# Nanobody design against a Prosthecobacter NTF2 family protein

The target was a nuclear transport factor 2 (NTF2) family protein from Prosthecobacter sp., and the sequence used may represent one domain of it.

Target sequence: MKTTPPQVLSDYFAAVNDGRTDDAAACFSADALVHDESHDHQGREVIRAWMEETTLKYHPKVVVTQIQDVGRAFAATGMVSGTFPGSPLQFDYTFTVSGEEISHLSIR

The modelled site included the target's helical residues Gln7, Val8, Asp11, Ala14, Asp18, Asp23, Ala26 and Arg44, the strand residue Glu101, and the loop residues Thr4, Arg20, Phe28, Ala30 and Glu100.

The binder was a 116-residue nanobody (VHH), numbered sequentially along its chain and not by an antibody scheme.

Starting sequence: EVQLVESGGGLVQAGGSLGLSCSASGLTLSDSFTGWYRQAPGKQREFVARITGGGFKSYADTVKGRFTISRDNAKNTVYLQMNSLKPEDTAVYYCSSRTKSDERYWGQGTLVTVSS

Backbone model:
């Protein structure tokens, strides 16, 4: 059918699952924005710190159940397990990708 | 002064193989996020392959199984082995490296022409 999702999205999830925070952060553009529920993390360095903190606190593992091209973005659904209450939980990811770098990520 | 120099481009018949190299000076490739990109005439530059500082490798779907990226840290050089080449692989291939301090450098490019 249509477009294959950019490799950077697969790289991002693999790096998160392996605890490779520097590699996960490298998937983002320098000025990228991550919006996670009620918080914004602006810039690759801030995003790296946020991911490092989240990894240490929750030890998350993501099983991606689908990724779909939705026009101007890619929507992914993941079952996330970790040391947080109610694990595992489903999260919906929306990625904007430019030049094989993530410029925006919304996690809901 | 940071320099990335690509070499190994040329003319090759479809089904053939070609190896590219990217030599770096002024930066250490094992500390950076290094990759290969290509641009065909009239098209946007597209991702081909990348290797992280830790050695993890990624490929565009269009080249998986045919292209292999590798790094020789002693020579500060990243390679792209291209097998089973197709006319669609014809492009200028660029080496690019992004340091942990978010500085990105590009080589001059090396032309690969795959004849049918």
């Amino acid at each position: 059918m249509k477009t294959t999702p950019p490799q950077v999205l697969s790289d991002y999830f693999a790096a998160v699952n392996d605890g490779r925070t520097d590699d996960a952060a490298a998937c983002f553009s320098a000025d990228a924005l991550v919006h996670d529920e009620s918080h914004d993390h602006q810039g690759r360095e801030v995003i790296r710190a946020w991911m490092e903190e989240t990894t240490l606190k929750y030890h998350p593992k993501v099983v991606v159940t689908q990724i779909q091209d939705v026009g101007r973005a890619f929507a992914a659904t993941g079952m996330v397990s970790g040391t947080f209450p109610g694990s595992p939980l489903q999260f919906d990811y929306t990625f904007t990708v430019s030049g094989e770098e993530i410029s925006h990520l919304s996690i809901r | 002064e940071v320099q990335l120099v690509e070499s190994g481009g040329g003319l090759v018949q479809a089904g053939g193989s070609l190896g590219l190299s990217c030599s770096a000076s002024g930066l250490t490739l094992s500390d950076s996020f290094t990759g290969w990109y290509r641009q065909a005439p009239g098209k946007q530059r597209e991702f081909v392959a990348r290797i992280t500082g830790g050695g993890f490798k990624s490929y565009a779907d269009t080249v998986k199984g045919r292209f292999t990226i590798s790094r020789d840290n002693a020579k500060n050089t990243v390679y792209l082995q291209m097998n089973s080449l197709k006319p669609e692989d014809t492009a200028v291939y660029y080496c690019s490296s992004r340091t942990k301090s978010d500085e990105r450098y590009w080589g001059q490019g090396t032309l690969v022409t795959v004849s049918s």

None of these nanobodies was made or assayed, so every structure and outcome below is a prediction. Each mutant was compared with the parent sequence, meaning the best design up to that point. The starting design had no reliably modelled position on the target.

## S32H, G54E and S58R

Combining S32H in CDR1 with G54E and S58R in CDR2 gave a mutant that scored below the parent sequence. Three small residues became larger, two of them charged. Neither design docked convincingly, so there were no contacts to explain the drop, and no single change could be blamed. All three were discarded.

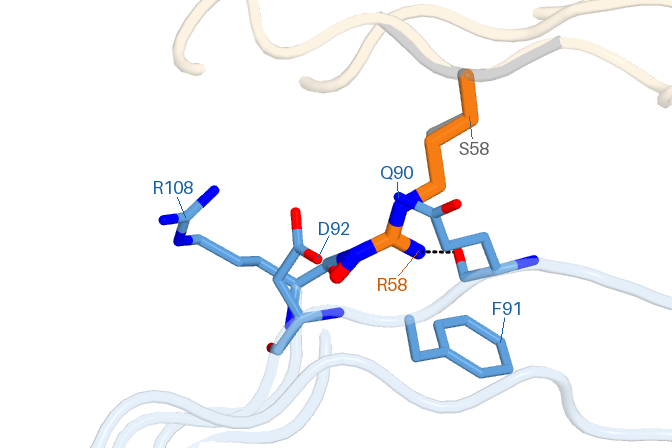
S58R near target Gln90, Phe91, Asp92 and Arg108, with the old binder laid onto the new pose and, as in all close-ups, the old side chain gray, the new one orange and target residues blue. Dashes in these pictures mark polar contacts in a single prediction; the text counts only contacts that most of the models share.

## S58G

The S58G mutant was predicted to bind more weakly than the parent sequence. Glycine removed a hydroxyl from CDR2 and allowed more backbone freedom, but the binding mode was uncertain before and after, leaving the cause unknown. Serine was retained.

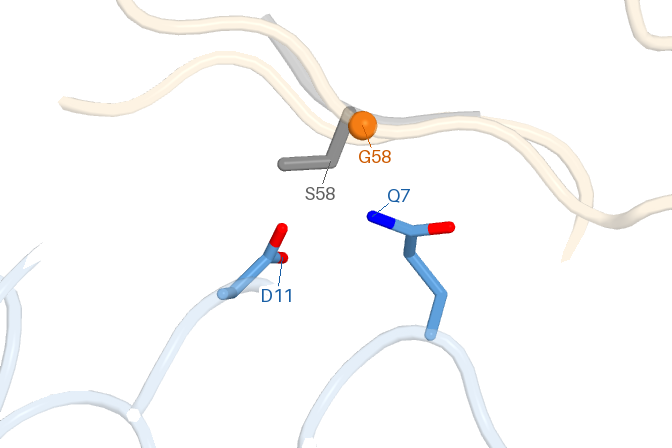
S58G with target Gln7 and Asp11.

## D102W

With D102W, the nanobody scored below the parent sequence. A short acidic side chain in CDR3 became a large aromatic one. Neither version had a dependable placement from which to read contacts, and Asp102 stayed.

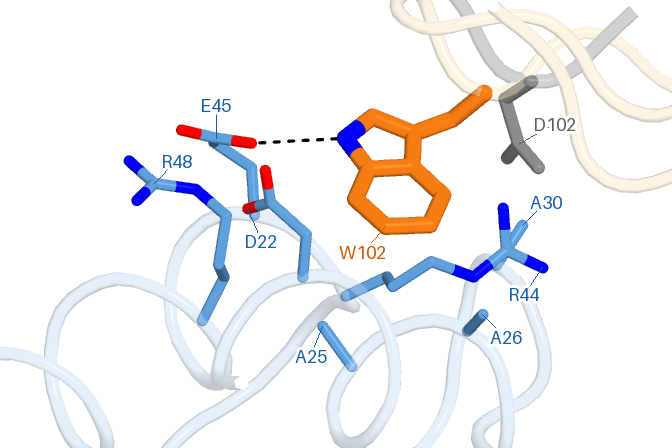
D102W with target Asp22, Ala25, Ala26, Ala30, Arg44, Glu45 and Arg48.

## T52Y, S58Y and Y59R

Together, T52Y, S58Y and Y59R weakened predicted binding. These CDR2 changes put aromatic rings in place of two small hydroxyl side chains and added a positive charge. The complex remained poorly defined, the three effects could not be separated, and the set was dropped.

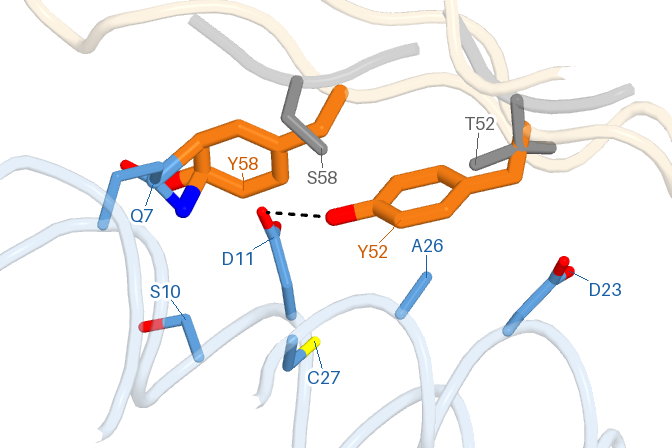
S58Y and T52Y with target Gln7, Ser10, Asp11, Asp23, Ala26 and Cys27.

## R104K

The R104K mutant scored far above the parent sequence. The nanobody now had a well-defined position on the target, with Lys104 in CDR3 forming a salt bridge to target Glu101.

Arginine is also positive, so charge alone did not explain the gain. Lysine's compact amino group may have fitted better than a broad guanidinium, but there was no trustworthy earlier complex to compare. R104K was carried forward.

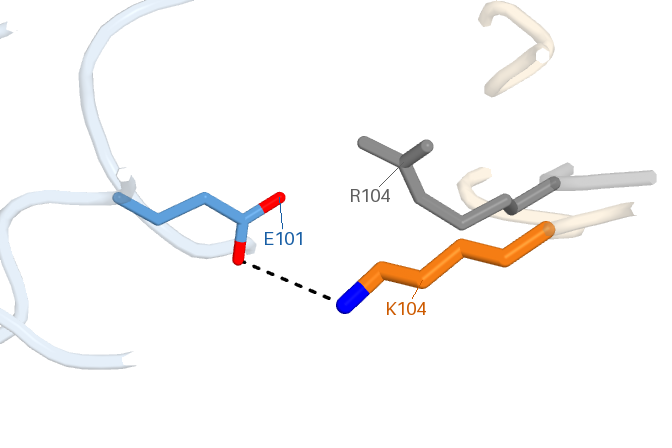
R104K with target Glu101.

## R50K

Predicted binding was much weaker with R50K. In the parent sequence, Arg50 in CDR2 formed salt bridges to both Asp11 and Glu100 of the target, whereas the lysine mutant could not be placed reliably. Arginine spreads its charge over several hydrogen-bond donors and can span two carboxylates more readily than lysine. That may have mattered with these particular neighbouring residues, and Arg50 was kept at this step.

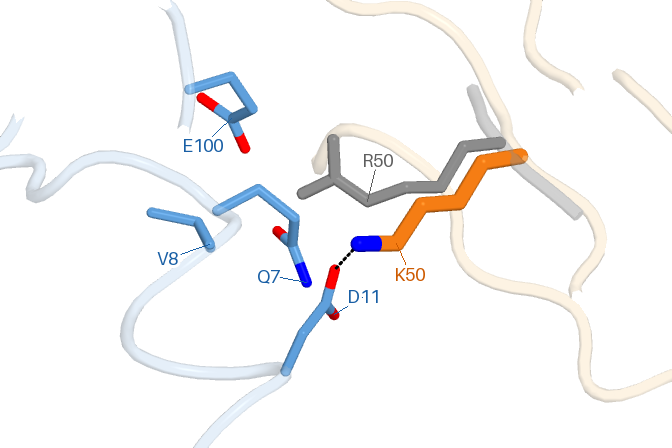
R50K with target Gln7, Val8, Asp11 and Glu100.

## T52I

T52I scored far below the parent sequence. Thr52 in CDR2 had rested against target Asp23 and hydrogen-bonded to it, and with isoleucine the docking became uncertain. Both side chains are branched at the beta carbon, but isoleucine is larger and has no hydroxyl. It probably made a poor neighbour for a carboxylate, and the change was discarded.

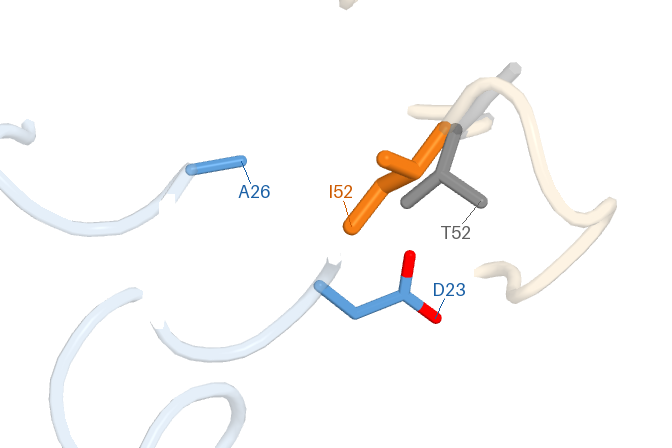
T52I with target Asp23 and Ala26.

## F33L

The F33L mutant was predicted to bind more tightly than the parent sequence. Phe33 in CDR1 had packed against target Ala26, while Leu33 only grazed it. Reduced contact did not itself account for an improvement, though a smaller hydrophobic side chain may have let nearby residues settle more comfortably. Leu33 joined Lys104 in the parent sequence.

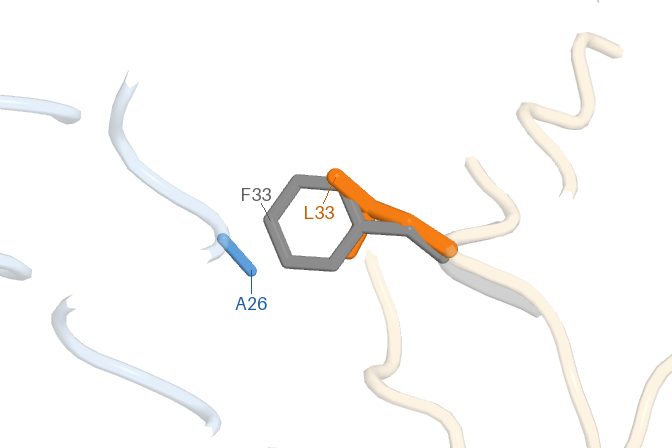
F33L with target Ala26.

## R98L

R98L left the nanobody scoring far below the parent sequence. Arg98 in CDR3 had hydrogen-bonded to the backbone of target Ala26 and formed a salt bridge with Glu101, despite lying near the like-charged target Arg44. Leucine could make neither bond, and the mutant had no clear binding mode. The two attractions apparently outweighed any repulsion, and Arg98 was retained.

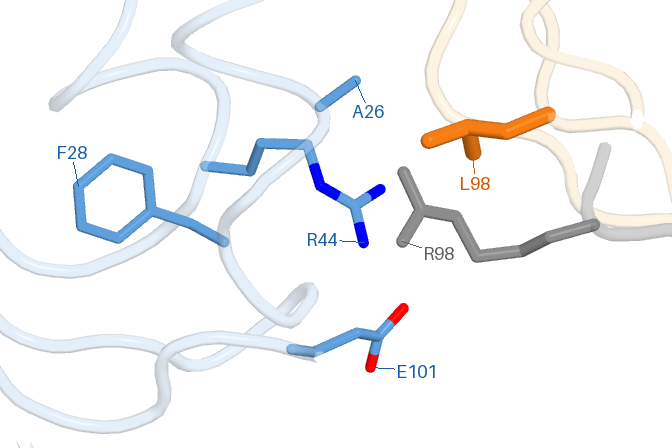
R98L with target Ala26, Phe28, Arg44 and Glu101.

## S58R

Made alone in the current parent sequence, S58R was predicted to bind far more weakly. Ser58 had donated a hydrogen bond to target Asp11, but the arginine mutant lacked a credible placement. Although a positive charge might seem to suit aspartate, a long side chain may not have fitted where a short hydroxyl already reached, with binder Arg50 engaging the same carboxylate. The change was not kept.

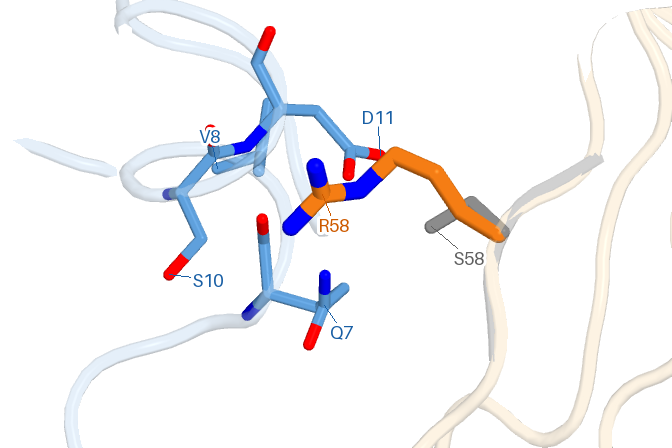
S58R with target Gln7, Val8, Ser10 and Asp11, with the mutant laid onto the pose of the parent sequence.

## T52I with Leu33 present

T52I, now in a parent sequence containing Leu33, scored far below that parent. Thr52 had still been packing against target Asp23 and hydrogen-bonding to it, and isoleucine again left the complex unresolved. The same result in two backgrounds supported a preference for a small polar side chain here, and threonine stayed.

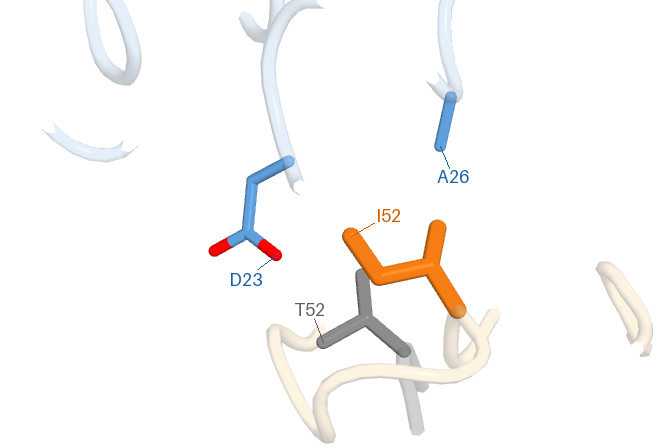
T52I in the Leu33 background, with target Asp23 and Ala26.

## R98Q

Predicted binding weakened sharply with R98Q. Glutamine can donate hydrogen bonds, but it is shorter than arginine and neutral. The mutant had no settled position to replace the one in which Arg98 reached the target's Ala26 backbone and Glu101. Taken with R98L, this suggested that polarity alone was insufficient and that charge, reach or both were needed. Arg98 remained.

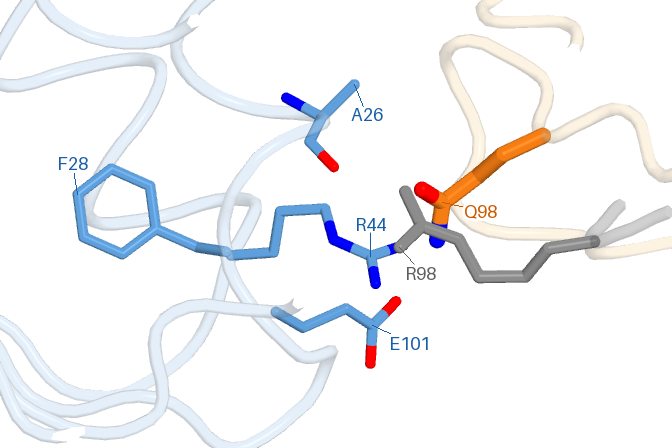
R98Q with target Ala26, Phe28, Arg44 and Glu101.

## R50H

The R50H mutant scored far below the parent sequence. Arg50 had bridged target Asp11 and Glu100, and with histidine no dependable complex emerged. Histidine is short and mostly uncharged at neutral pH, so it was probably ill-suited to this acidic pair. It was not carried forward.

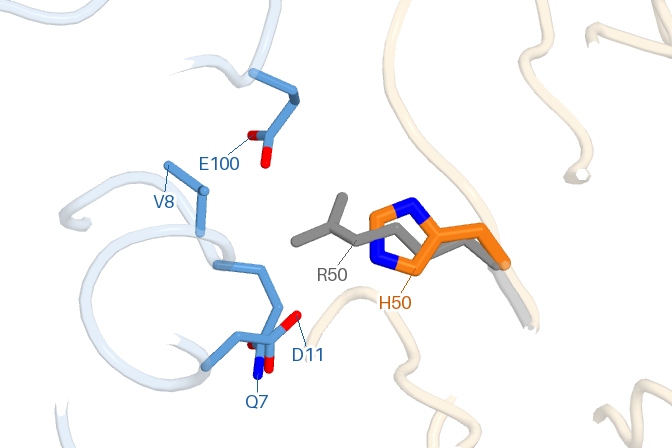
R50H with target Gln7, Val8, Asp11 and Glu100, with the mutant laid onto the pose of the parent sequence.

## L33W, T52G and S58N

L33W, T52G and S58N together were predicted to bind much more weakly than the parent sequence. Beforehand, Leu33 had lightly touched target Ala26, Thr52 had packed and hydrogen-bonded against Asp23, and Ser58 had hydrogen-bonded to Asp11. Afterwards the nanobody's position was unclear. Extra bulk at 33, the missing hydroxyl at 52 and altered geometry at 58 were all plausible causes, but none was isolated. All three changes were dropped.

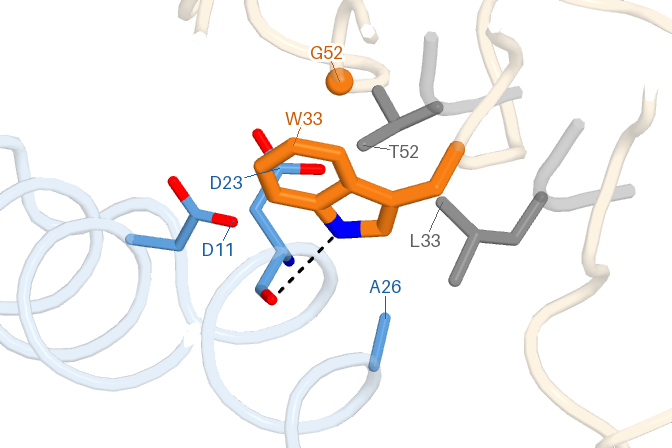
L33W and T52G with target Asp11, Asp23 and Ala26.

## F56Q

F56Q scored far below the parent sequence. Phe56 in CDR2 had packed against target Arg20, and Gln56 did too, so the contact partner did not explain the loss. An aromatic ring offers arginine a broad face and possible cation–π attraction, which a flexible amide may have failed to match. The change was discarded.

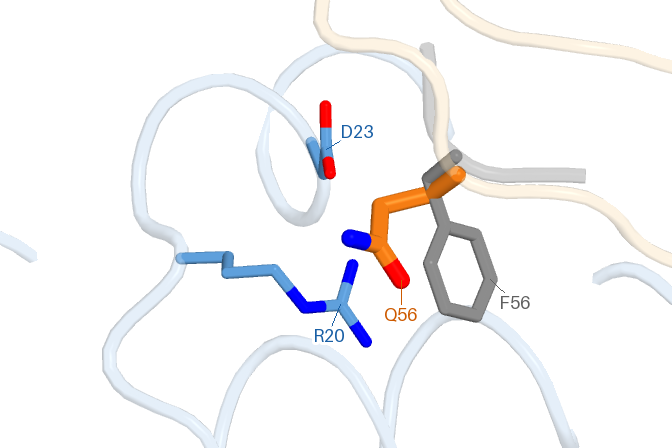
F56Q with target Arg20 and Asp23.

## S30G, R50K and F56W

The mutant carrying S30G, R50K and F56W was predicted to bind more tightly than the parent sequence. Position 30 in CDR1 made no persistent target contact as either serine or glycine. Lys50 kept the salt bridge to target Asp11 but lost the one Arg50 had made to Glu100. Trp56 packed against Arg20, as phenylalanine had, and also reached Asp11.

The larger ring may have compensated for the lost salt bridge, but no mutant isolated its effect. R50K alone had scored far below an earlier parent sequence that still had Phe33, so tolerance of lysine evidently depended on the rest of the binder. All three changes were kept.

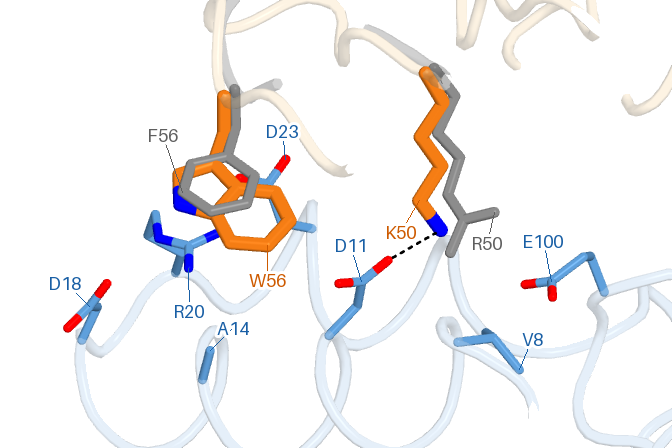
F56W and R50K with target Val8, Asp11, Ala14, Asp18, Arg20, Asp23 and Glu100.

## The resulting design

The best design overall carried S30G, F33L, R50K, F56W and R104K. It scored far above the starting design, and its interface was predicted with confidence.

Final sequence: EVQLVESGGGLVQAGGSLGLSCSASGLTLGDSLTGWYRQAPGKQREFVAKITGGGWKSYADTVKGRFTISRDNAKNTVYLQMNSLKPEDTAVYYCSSRTKSDEKYWGQGTLVTVSS

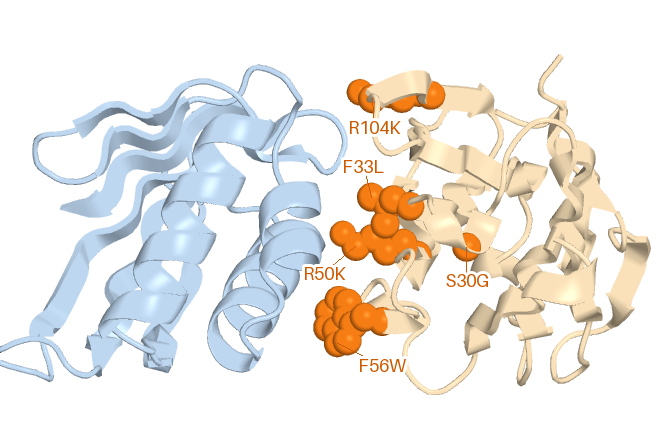
The whole final complex, with the target pale blue, the binder pale orange and side chains that differ from the start as orange spheres.

## What the target wanted from a binder

The predictions favored a largely polar interface built around the target's acidic residues. In CDR2, target Asp11 was met by a positive side chain at binder position 50 and the small hydroxyl of Ser58, while Asp23 paired with Thr52. Arginine suited position 50, and lysine was favored only alongside other changes. Position 56 did best with an aromatic ring against target Arg20.

In CDR3, the predictions favored Arg98 and Lys104, both paired with target Glu101, with Arg98 also bonding to the Ala26 backbone. Binder Asp102 packed against target Ala30 and formed a salt bridge with Arg44, despite sitting near the like-charged Glu101. Elsewhere, leucine was preferred to phenylalanine at position 33, and framework Phe47, which was never varied, packed against target Gln7 and Glu100.

The modelling argued against neutral replacements for Arg98, histidine at 50, isoleucine at 52, glutamine at 56 and arginine at 58. Glycine at 58 and tryptophan at 102 were also disfavored, though they were tried only before a clear binding mode existed.